Reshaping a minibinder against a phosphoglycolate phosphatase

A phenylalanine stood at the heart of the site on the target, a phosphoglycolate phosphatase from Prevotellaceae. A 64-residue minibinder was modelled against it. All structures and effects on binding here were predictions and may be mistaken.

Target sequence: MKTRIVILDFDGTLGDSQTLITRTMRETLQRVGLPEKTEEECAKTIGLPLKQCFLALMDMTDEMAEKCTSAYREIFERNNIHGAVPAFPGVIKTIKKLHDDGLTVTIASSRGHHSLAAFVEELHLEPYISLILGADDVEKAKPNAEPVLKTLHHFGLQPAEALVVGDTAFDILMGRNAGTKTCGVTYGNGSKEDLQAALADYIIDEFAEIEQCLE

Starting binder: MPKEFIEFVKDLYKEQGFDQIALMGVKPEDDEDDPNKITYKFLLYIFDGDSFIVKDIEYTPPKD

Here is the predicted structure of the unmutated complex.
């Protein structure tokens, strides 16, 4: 079935945010007095909602995970200076082209809605993005199908008309669980092996290659 | 990626149920003595609502 909607992750797919996220996570652990973790260990959690990132990083109580999320948000505001999250090469141009070609372009991300909207505005993409769903817009996070199904319901579209695009297994599994076509990008936070193990339909090395995945 | 590993992964999804798992950090490692033997190491996330556990998994596809 012809693709009519692309559902995009933000972190590691559109926005090059790994350094900001991992630095903030490491500073959070230090602030709350938890054991140090490497940038690589922190980066492996990217794609999950913030609280779940900390729960994945080490054993901790739910109460401590909440403390981490609160500290993280405060530290993130300090670390998120202008230009800290640039778009990956070709992202802005390709999104505009997809929109101009008549596709609906949306975002489904584990990041909070307000933060997503701010990055979209900073990158001047607001006219081209038809819907943003953040972690706080859904009850069930990736890899659950809910973010994709809610998006499709909003536009009255079928799963077979959608391409879900992301950089981690969480994105690919979310799309597969919703019955969509899936595309993994290799330049983000997940490895090509992770995308293959998640059974992505397409794996691309540059965002612009998404144009070959629309059939 | 070998068909045997993909089939193993598909069987794992069937066994665990829908949207219950994710594989992260998948790393193929060559054997020093047998260049045709590849072992896959990964983190297996097993979800239960808002919580999950993580297991370190090692899988070596069988040779024919």
């Amino acid at each position: 079935m012809k693709t009519r909607i692309v559902i995009l992750d933000f972190d590691g797919t559109l926005g090059d945010s790994q350094t900001l996220i991992t630095r903030t996570m490491r500073e959070t652990l230090q602030r709350v007095g938890l054991p140090e973790k490497t940038e690589e260990e922190c980066a492996k959690t990217i794609g999950l909602p913030l609280k779940q990132c900390f729960l994945a990083l080490m054993d901790m109580t739910d109460e401590m995970a909440e403390k981490c999320t609160s500290a993280y948000r405060e530290i993130f505001e300090r670390n998120n200076i202008h230009g800290a999250v640039p778009a990956f090469p070709g992202v802005i141009k390709t999104i505009k082209k997809l929109h101009d070609d008549g596709l609906t372009v949306t975002i489904a991300s584990s990041r909070g809605h307000h933060s997503l909207a701010a990055f979209v505005e900073e990158l001047h993409l607001e006219p081209y993005i038809s819907l943003i769903l953040g972690a706080d817009d859904v009850e069930k996070a990736k890899p659950n199908a809910e973010p994709v199904l809610k998006t499709l319901h909003h536009f009255g579209l079928q799963p077979a008309e959608a391409l879900v695009v992301g950089d981690t297994a969480f994105d690919i599994l979310m799309g597969r669980n919703a019955g969509t076509k899936t595309c993994g990008v290799t330049y983000g936070n997940g490895s090509k092996e992770d995308l293959q193990a998640a059974l992505a339909d397409y794996i691309i090395d540059e965002f612009a290659e998404i144009e070959q995945c629309l059939e | 990626m070998p068909k045997e590993f993909i089939e193993f992964v598909k069987d794992l999804y069937k066994e665990q149920g829908f949207d219950q798992i994710a594989l992260m950090g998948v790393k193929p490692e060559d054997d020093e003595d047998d260049p045709n033997k590849i072992t896959y190491k990964f983190l297996l996330y097993i979800f239960d609502g808002d919580s999950f556990i993580v297991k370190d998994i090692e899988y070596t596809p069988p040779k024919d």

That phenylalanine, the target's Phe170, lay against binder Ala22, Met24 and Phe47. Nearby, the backbone of the binder's first strand hydrogen-bonded to target Asp194, and its helix rested on target Leu173 and Leu199. Each step altered the best design so far, and all changes were to the binder.

The first step was Leu23Val, in the first strand, where leucine grazed target Ala169, Asp194 and Ala197. The complex was predicted to be far more loosely bound, with no reliable pose. Such light contacts did not explain the loss.

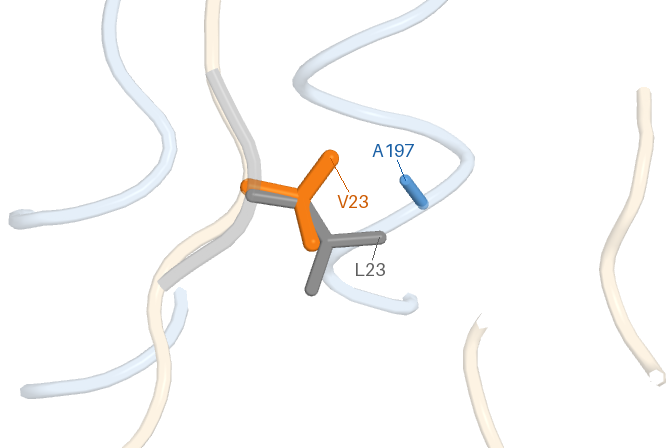
Leu23Val beside target Ala197, with the old side chain gray, the new one orange and target residues blue. Only one of the repeated predictions is pictured each time, with dashes for its possible hydrogen bonds; the text counts only contacts that most of the models share.

Next came Asp19Thr, Ala22Gly and Phe52Ala. Loop residue Asp19 brushed target Pro143, Asn144 and Asn177, Ala22 met target Phe170, and third-strand Phe52 covered target Gln52, Leu55 and Ala56. The binder was predicted to bind much worse. No dependable pose emerged; trimming nonpolar surface may have hurt, but the changes could not be separated.

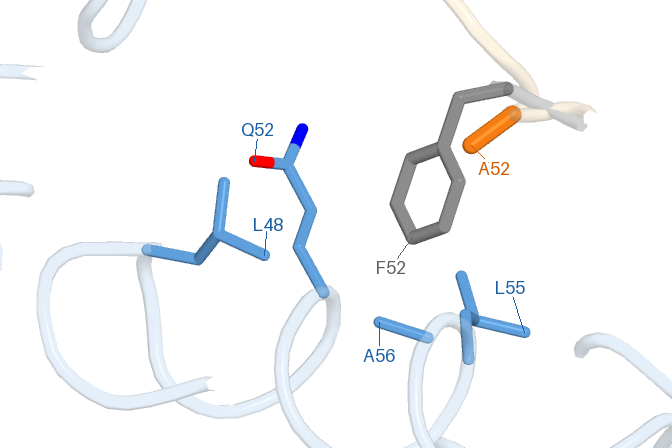
Phe52Ala, laid onto the earlier pose, with target Leu48, Gln52, Leu55 and Ala56.

Ala22Ile and Phe52Met were then combined with Phe47Leu, whose second-strand ring lay against target Pro143 and Phe170. The modelled hold was far looser, and the binder's placement uncertain. All the replacements were hydrophobic, so shape probably mattered as well as greasiness.

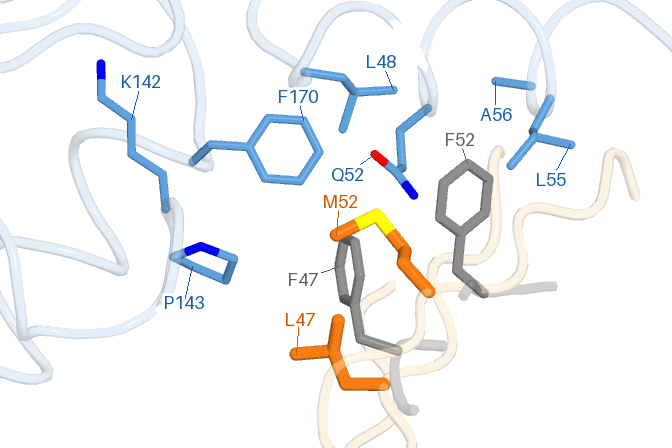
Phe52Met and Phe47Leu with target Leu48, Gln52, Leu55, Ala56, Pro143 and Phe170.

Phe18Ser replaced a loop residue with no lasting target contact. Predicted binding improved greatly, and the change was kept. Serine hydrogen-bonded to target Asn177 through backbone and side chain, while binder Tyr45 reached target Leu48. A small hydroxyl group apparently suited the asparagine's amide better than a ring did.

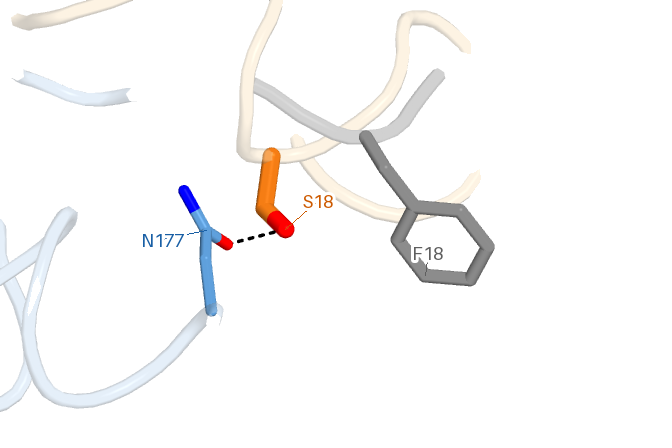
Phe18Ser with target Asn177.

The following step joined Tyr13Arg, Met24Gln and Pro28Glu. Helix residue Tyr13 lay on target Leu173 and Leu199 and hydrogen-bonded to the target's Ala197 backbone, Met24 touched target Phe170, and Pro28 touched target Glu193. The computed interaction lost a great deal of strength. Arginine kept the hydrogen bond but left the leucines, Glu28 made no stable contact, and Ser18 lost its bonds. Those losses probably outweighed new hydrogen bonds from Gln24 to the target's Ala169 backbone and from Gln20 to target Asn177.

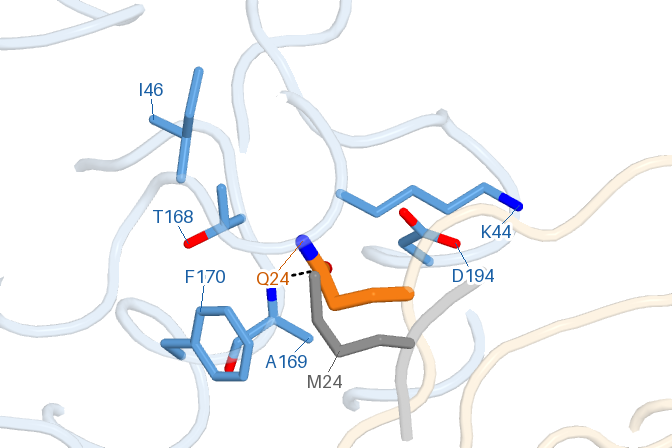
Met24Gln with target Lys44, Thr168, Ala169, Phe170 and Asp194.

Met24Arg, Val26Asn and Phe52Asn followed. Met24 met target Phe170, Val26 lay along target Glu193 and Asp194 with a backbone bond to the latter, and Phe52 covered target Leu48, Gln52, Leu55 and Ala56. The modelled complex seemed far less tightly bound and had no trustworthy pose. Making several packing residues polar at once was a plausible cause.

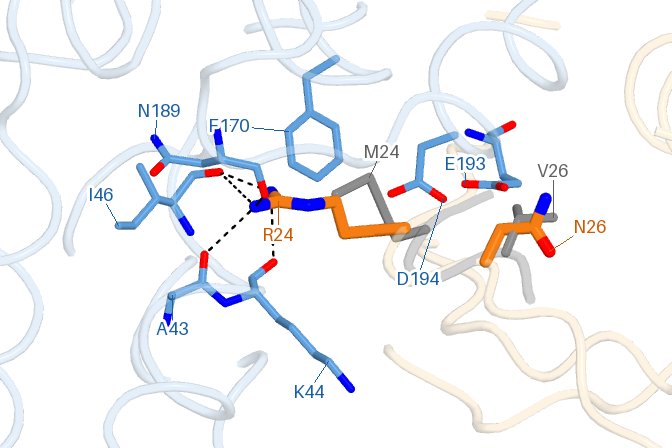
Met24Arg and Val26Asn with target Lys44, Phe170, Glu193 and Asp194.

Then came Met1Asn, Phe5Tyr and Val26Trp. Terminal Met1 touched target Glu193 and Gln196, helix residue Phe5 skimmed target Ala197, and Val26 sat at target Asp194. This variant was expected to bind much worse. Its pose was unresolved; tryptophan may have crowded the strand, though no change was tested alone.

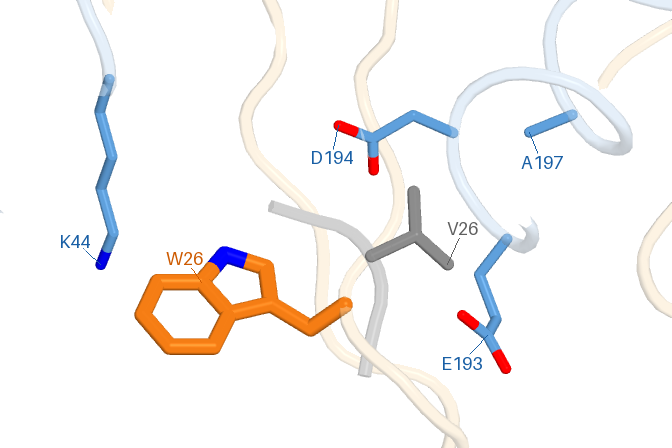
Val26Trp, laid onto the earlier pose, with target Lys44, Glu193, Asp194 and Ala197.

Phe52Val shrank the side chain over target Leu48, Gln52, Leu55 and Ala56. The predicted hold was firmer than that of the best design so far, and valine was carried forward. It gave up Leu48 but kept the rest, while binder Gly49 gained a backbone hydrogen bond to target Gln52 and Met24 reached target Thr168. A compact, strand-favoring residue may have let the sheet settle closer.

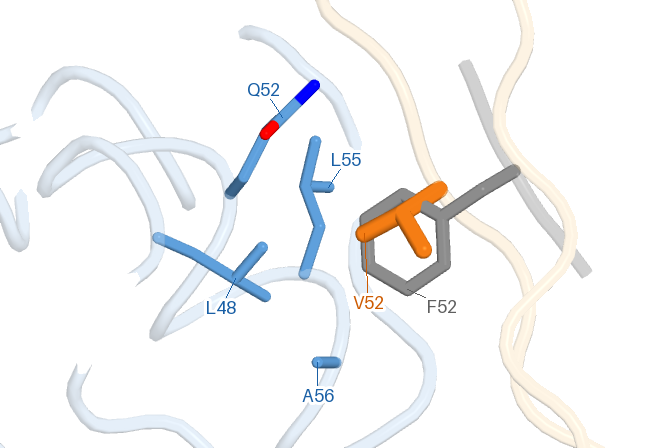
Phe52Val with target Leu48, Gln52, Leu55 and Ala56.

Leu43Lys altered a second-strand residue that just reached target Lys44. Predicted binding was essentially unchanged, and leucine stayed. The new lysine lay against Lys44, where added packing may have been offset by like charges.

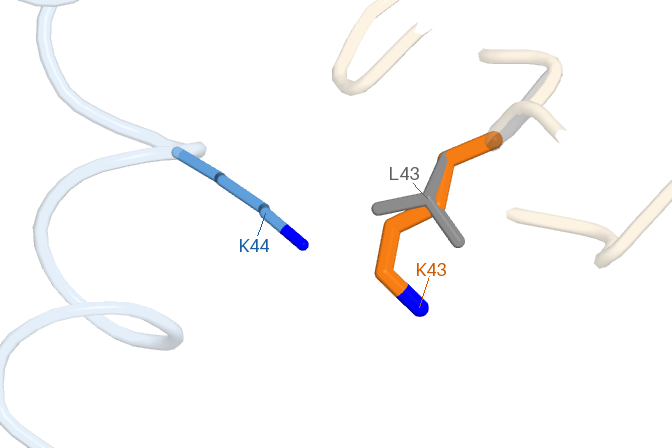
Leu43Lys with target Lys44.

Leu43Lys was tried again with Met24Val and Tyr45Phe. Met24 touched target Lys44, Thr168, Phe170 and Asp194, while second-strand Tyr45 lay on target Leu48, Ala56 and Phe170 and hydrogen-bonded to the target's Lys44 backbone. The computed interaction kept about the same strength, and the set was dropped. Val24 still met Lys44 and Phe170. Phe45 lost the hydrogen bond but preserved the packing, suggesting that the ring mattered more than the hydroxyl.

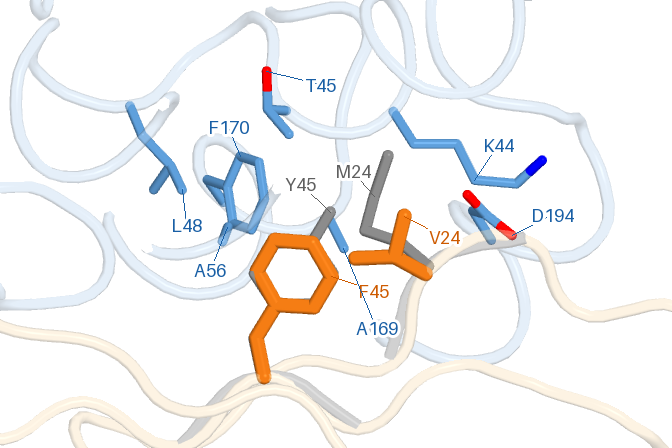
Tyr45Phe and Met24Val with target Lys44, Leu48, Ala56, Phe170 and Asp194.

Met24Val, at that same spot, was next joined by Asp30Pro and Pro61Ala, both at positions without persistent target contact. The modelled complex seemed more tightly bound, and all three were kept. Val24 retained target Lys44 and Phe170, Pro30 and Ala61 stayed clear of the target, and binder Asp50 lost a backbone bond to target Gln52. The contacts did not explain the gain, and no single change could be credited.

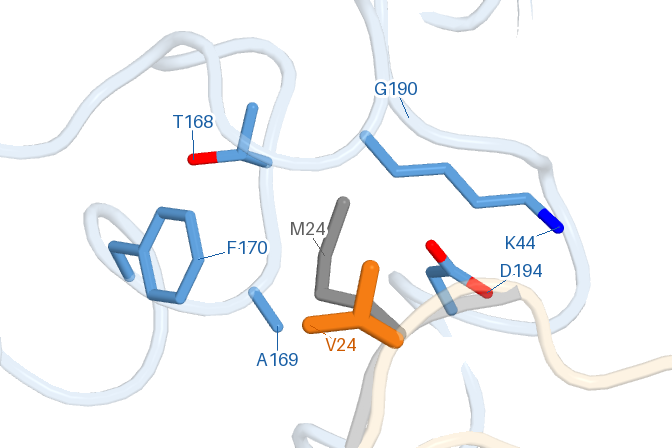
Met24Val with target Lys44, Thr168, Phe170 and Asp194.

Val26Phe enlarged the residue lying along target Glu193 and Asp194. The binder was predicted to bind worse. The ring added target Ala197 and the backbone bond to Asp194 survived, but binder Lys27 came close to target Lys44. Bulk may have nudged the strand toward that repulsion.

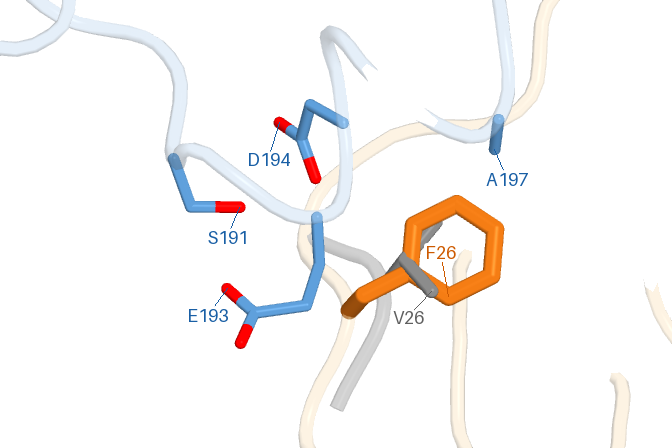
Val26Phe with target Ser191, Glu193, Asp194 and Ala197.

Ile6Lys changed a helix residue resting on target Leu199. The predicted hold was neither firmer nor looser, so isoleucine remained. Lysine still met Leu199, presumably through its hydrocarbon stem, while Met1 slipped off target Glu193.

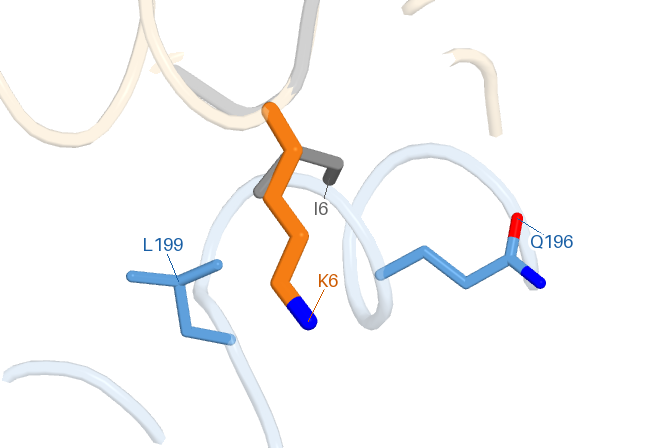
Ile6Lys with target Gln196 and Leu199.

Ser18Ile replaced the loop residue hydrogen-bonded to target Asn177. Predicted binding fell far below the best design so far. Isoleucine found no lasting contact, and the helix end shifted, Met1 leaving target Glu193 and Gln196 and Ile6 leaving target Leu199. Like the original phenylalanine, isoleucine lacked a polar group for Asn177, which probably accounted for the loss.

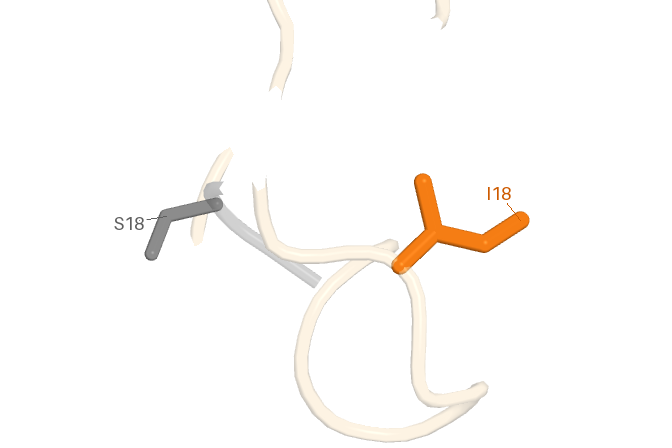
Ser18Ile, with the old binder laid onto the new pose and no target residue close enough to draw.

Val52Met lengthened the side chain on target Gln52, Leu55 and Ala56. The computed interaction held its strength, and valine stayed. Methionine also reached target Leu48, as phenylalanine had, so that extra reach seemed to add little.

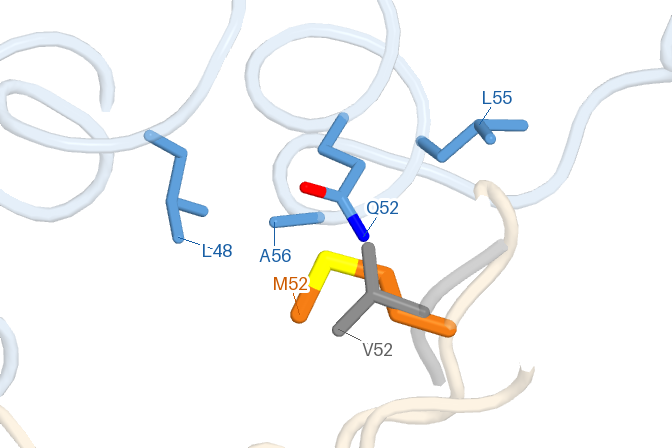
Val52Met with target Leu48, Gln52, Leu55 and Ala56.

Tyr45Gln exchanged the residue that spanned target Leu48, Ala56 and Phe170 and bonded to the target's Lys44 backbone. The complex was predicted to be far more loosely bound, without a credible pose. Since phenylalanine had been tolerated here alongside other changes, losing the broad nonpolar ring was the likely cause.

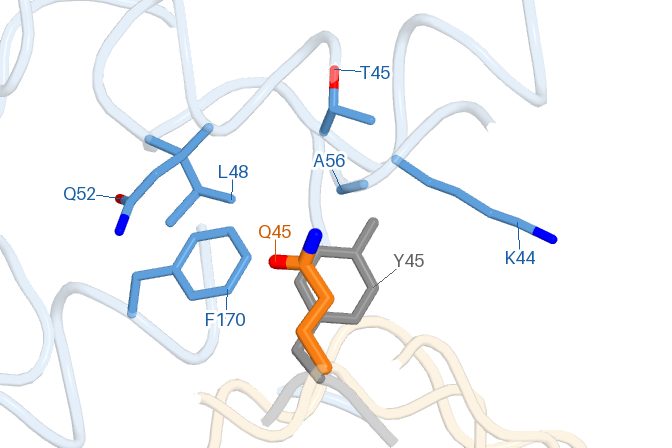
Tyr45Gln, laid onto the earlier pose, with target Lys44, Leu48, Ala56 and Phe170.

Val9Leu extended a helix residue that lightly touched target Ala197. The binder was expected to bind no differently, and the change was set aside. Leucine sat more fully on Ala197, but Met1 lost target Glu193 and Ile6 lost target Leu199, perhaps an even trade.

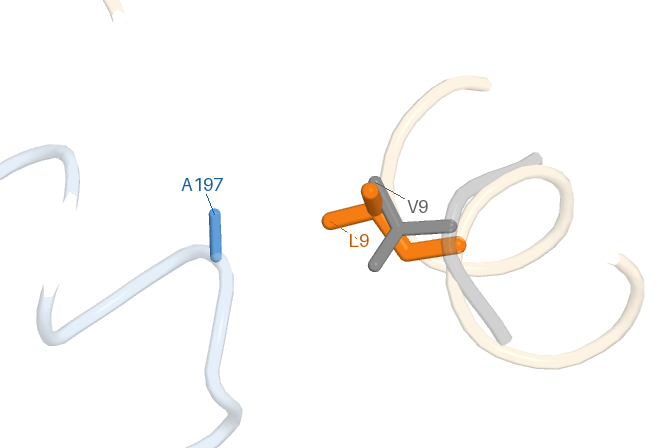
Val9Leu with target Ala197.

Leu23Phe enlarged the strand residue grazing target Ala169, Asp194 and Ala197. The modelled hold was about as firm as before, and leucine was retained. Both the ring and binder Val9 settled on Ala197. Given the result with valine, this position seemed to need at least leucine's reach, without rewarding more.

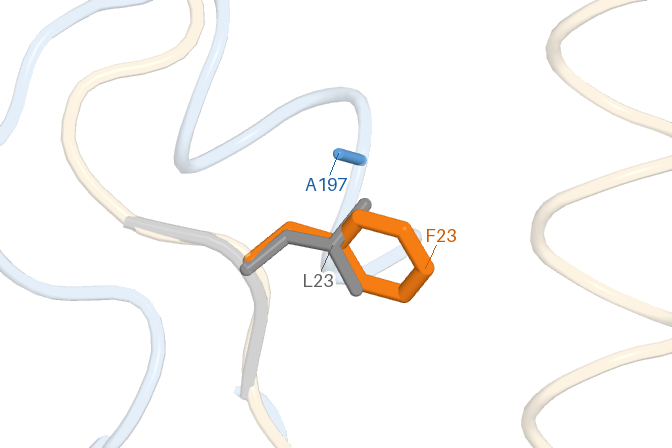
Leu23Phe with target Ala197.

The best design overall carried Phe18Ser, Met24Val, Asp30Pro, Phe52Val and Pro61Ala. It was predicted to bind far better than the start, with a confidently modelled interface.

Final binder: MPKEFIEFVKDLYKEQGSDQIALVGVKPEPDEDDPNKITYKFLLYIFDGDSVIVKDIEYTAPKD

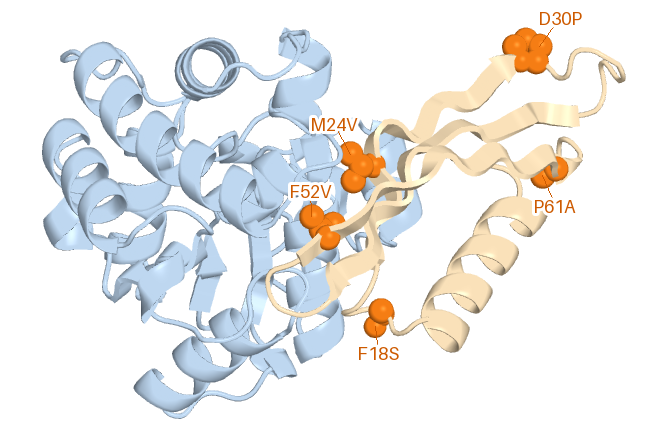
The whole final complex, target pale blue and binder pale orange, with side chains that differ from the start as orange spheres.

The predictions favored nonpolar cover around the target's Phe170, supplied by binder Ala22, Val24, Phe47 and an aromatic ring at position 45. They favored a small polar serine at binder position 18 for target Asn177, and valine or methionine over phenylalanine at position 52, against target Gln52, Leu55 and Ala56. The backbone of binder Gly25 and Val26 anchored the first strand to target Asp194, while Tyr13 covered target Leu173 and Leu199, although its role was never isolated. Binder positions 6, 9 and 43 tolerated the substitutions tried. The predictions argued against large hydrophobic residues at binder position 18, shortening Leu23, aromatic bulk at position 26, and trading the ring at position 45 for a flexible polar side chain.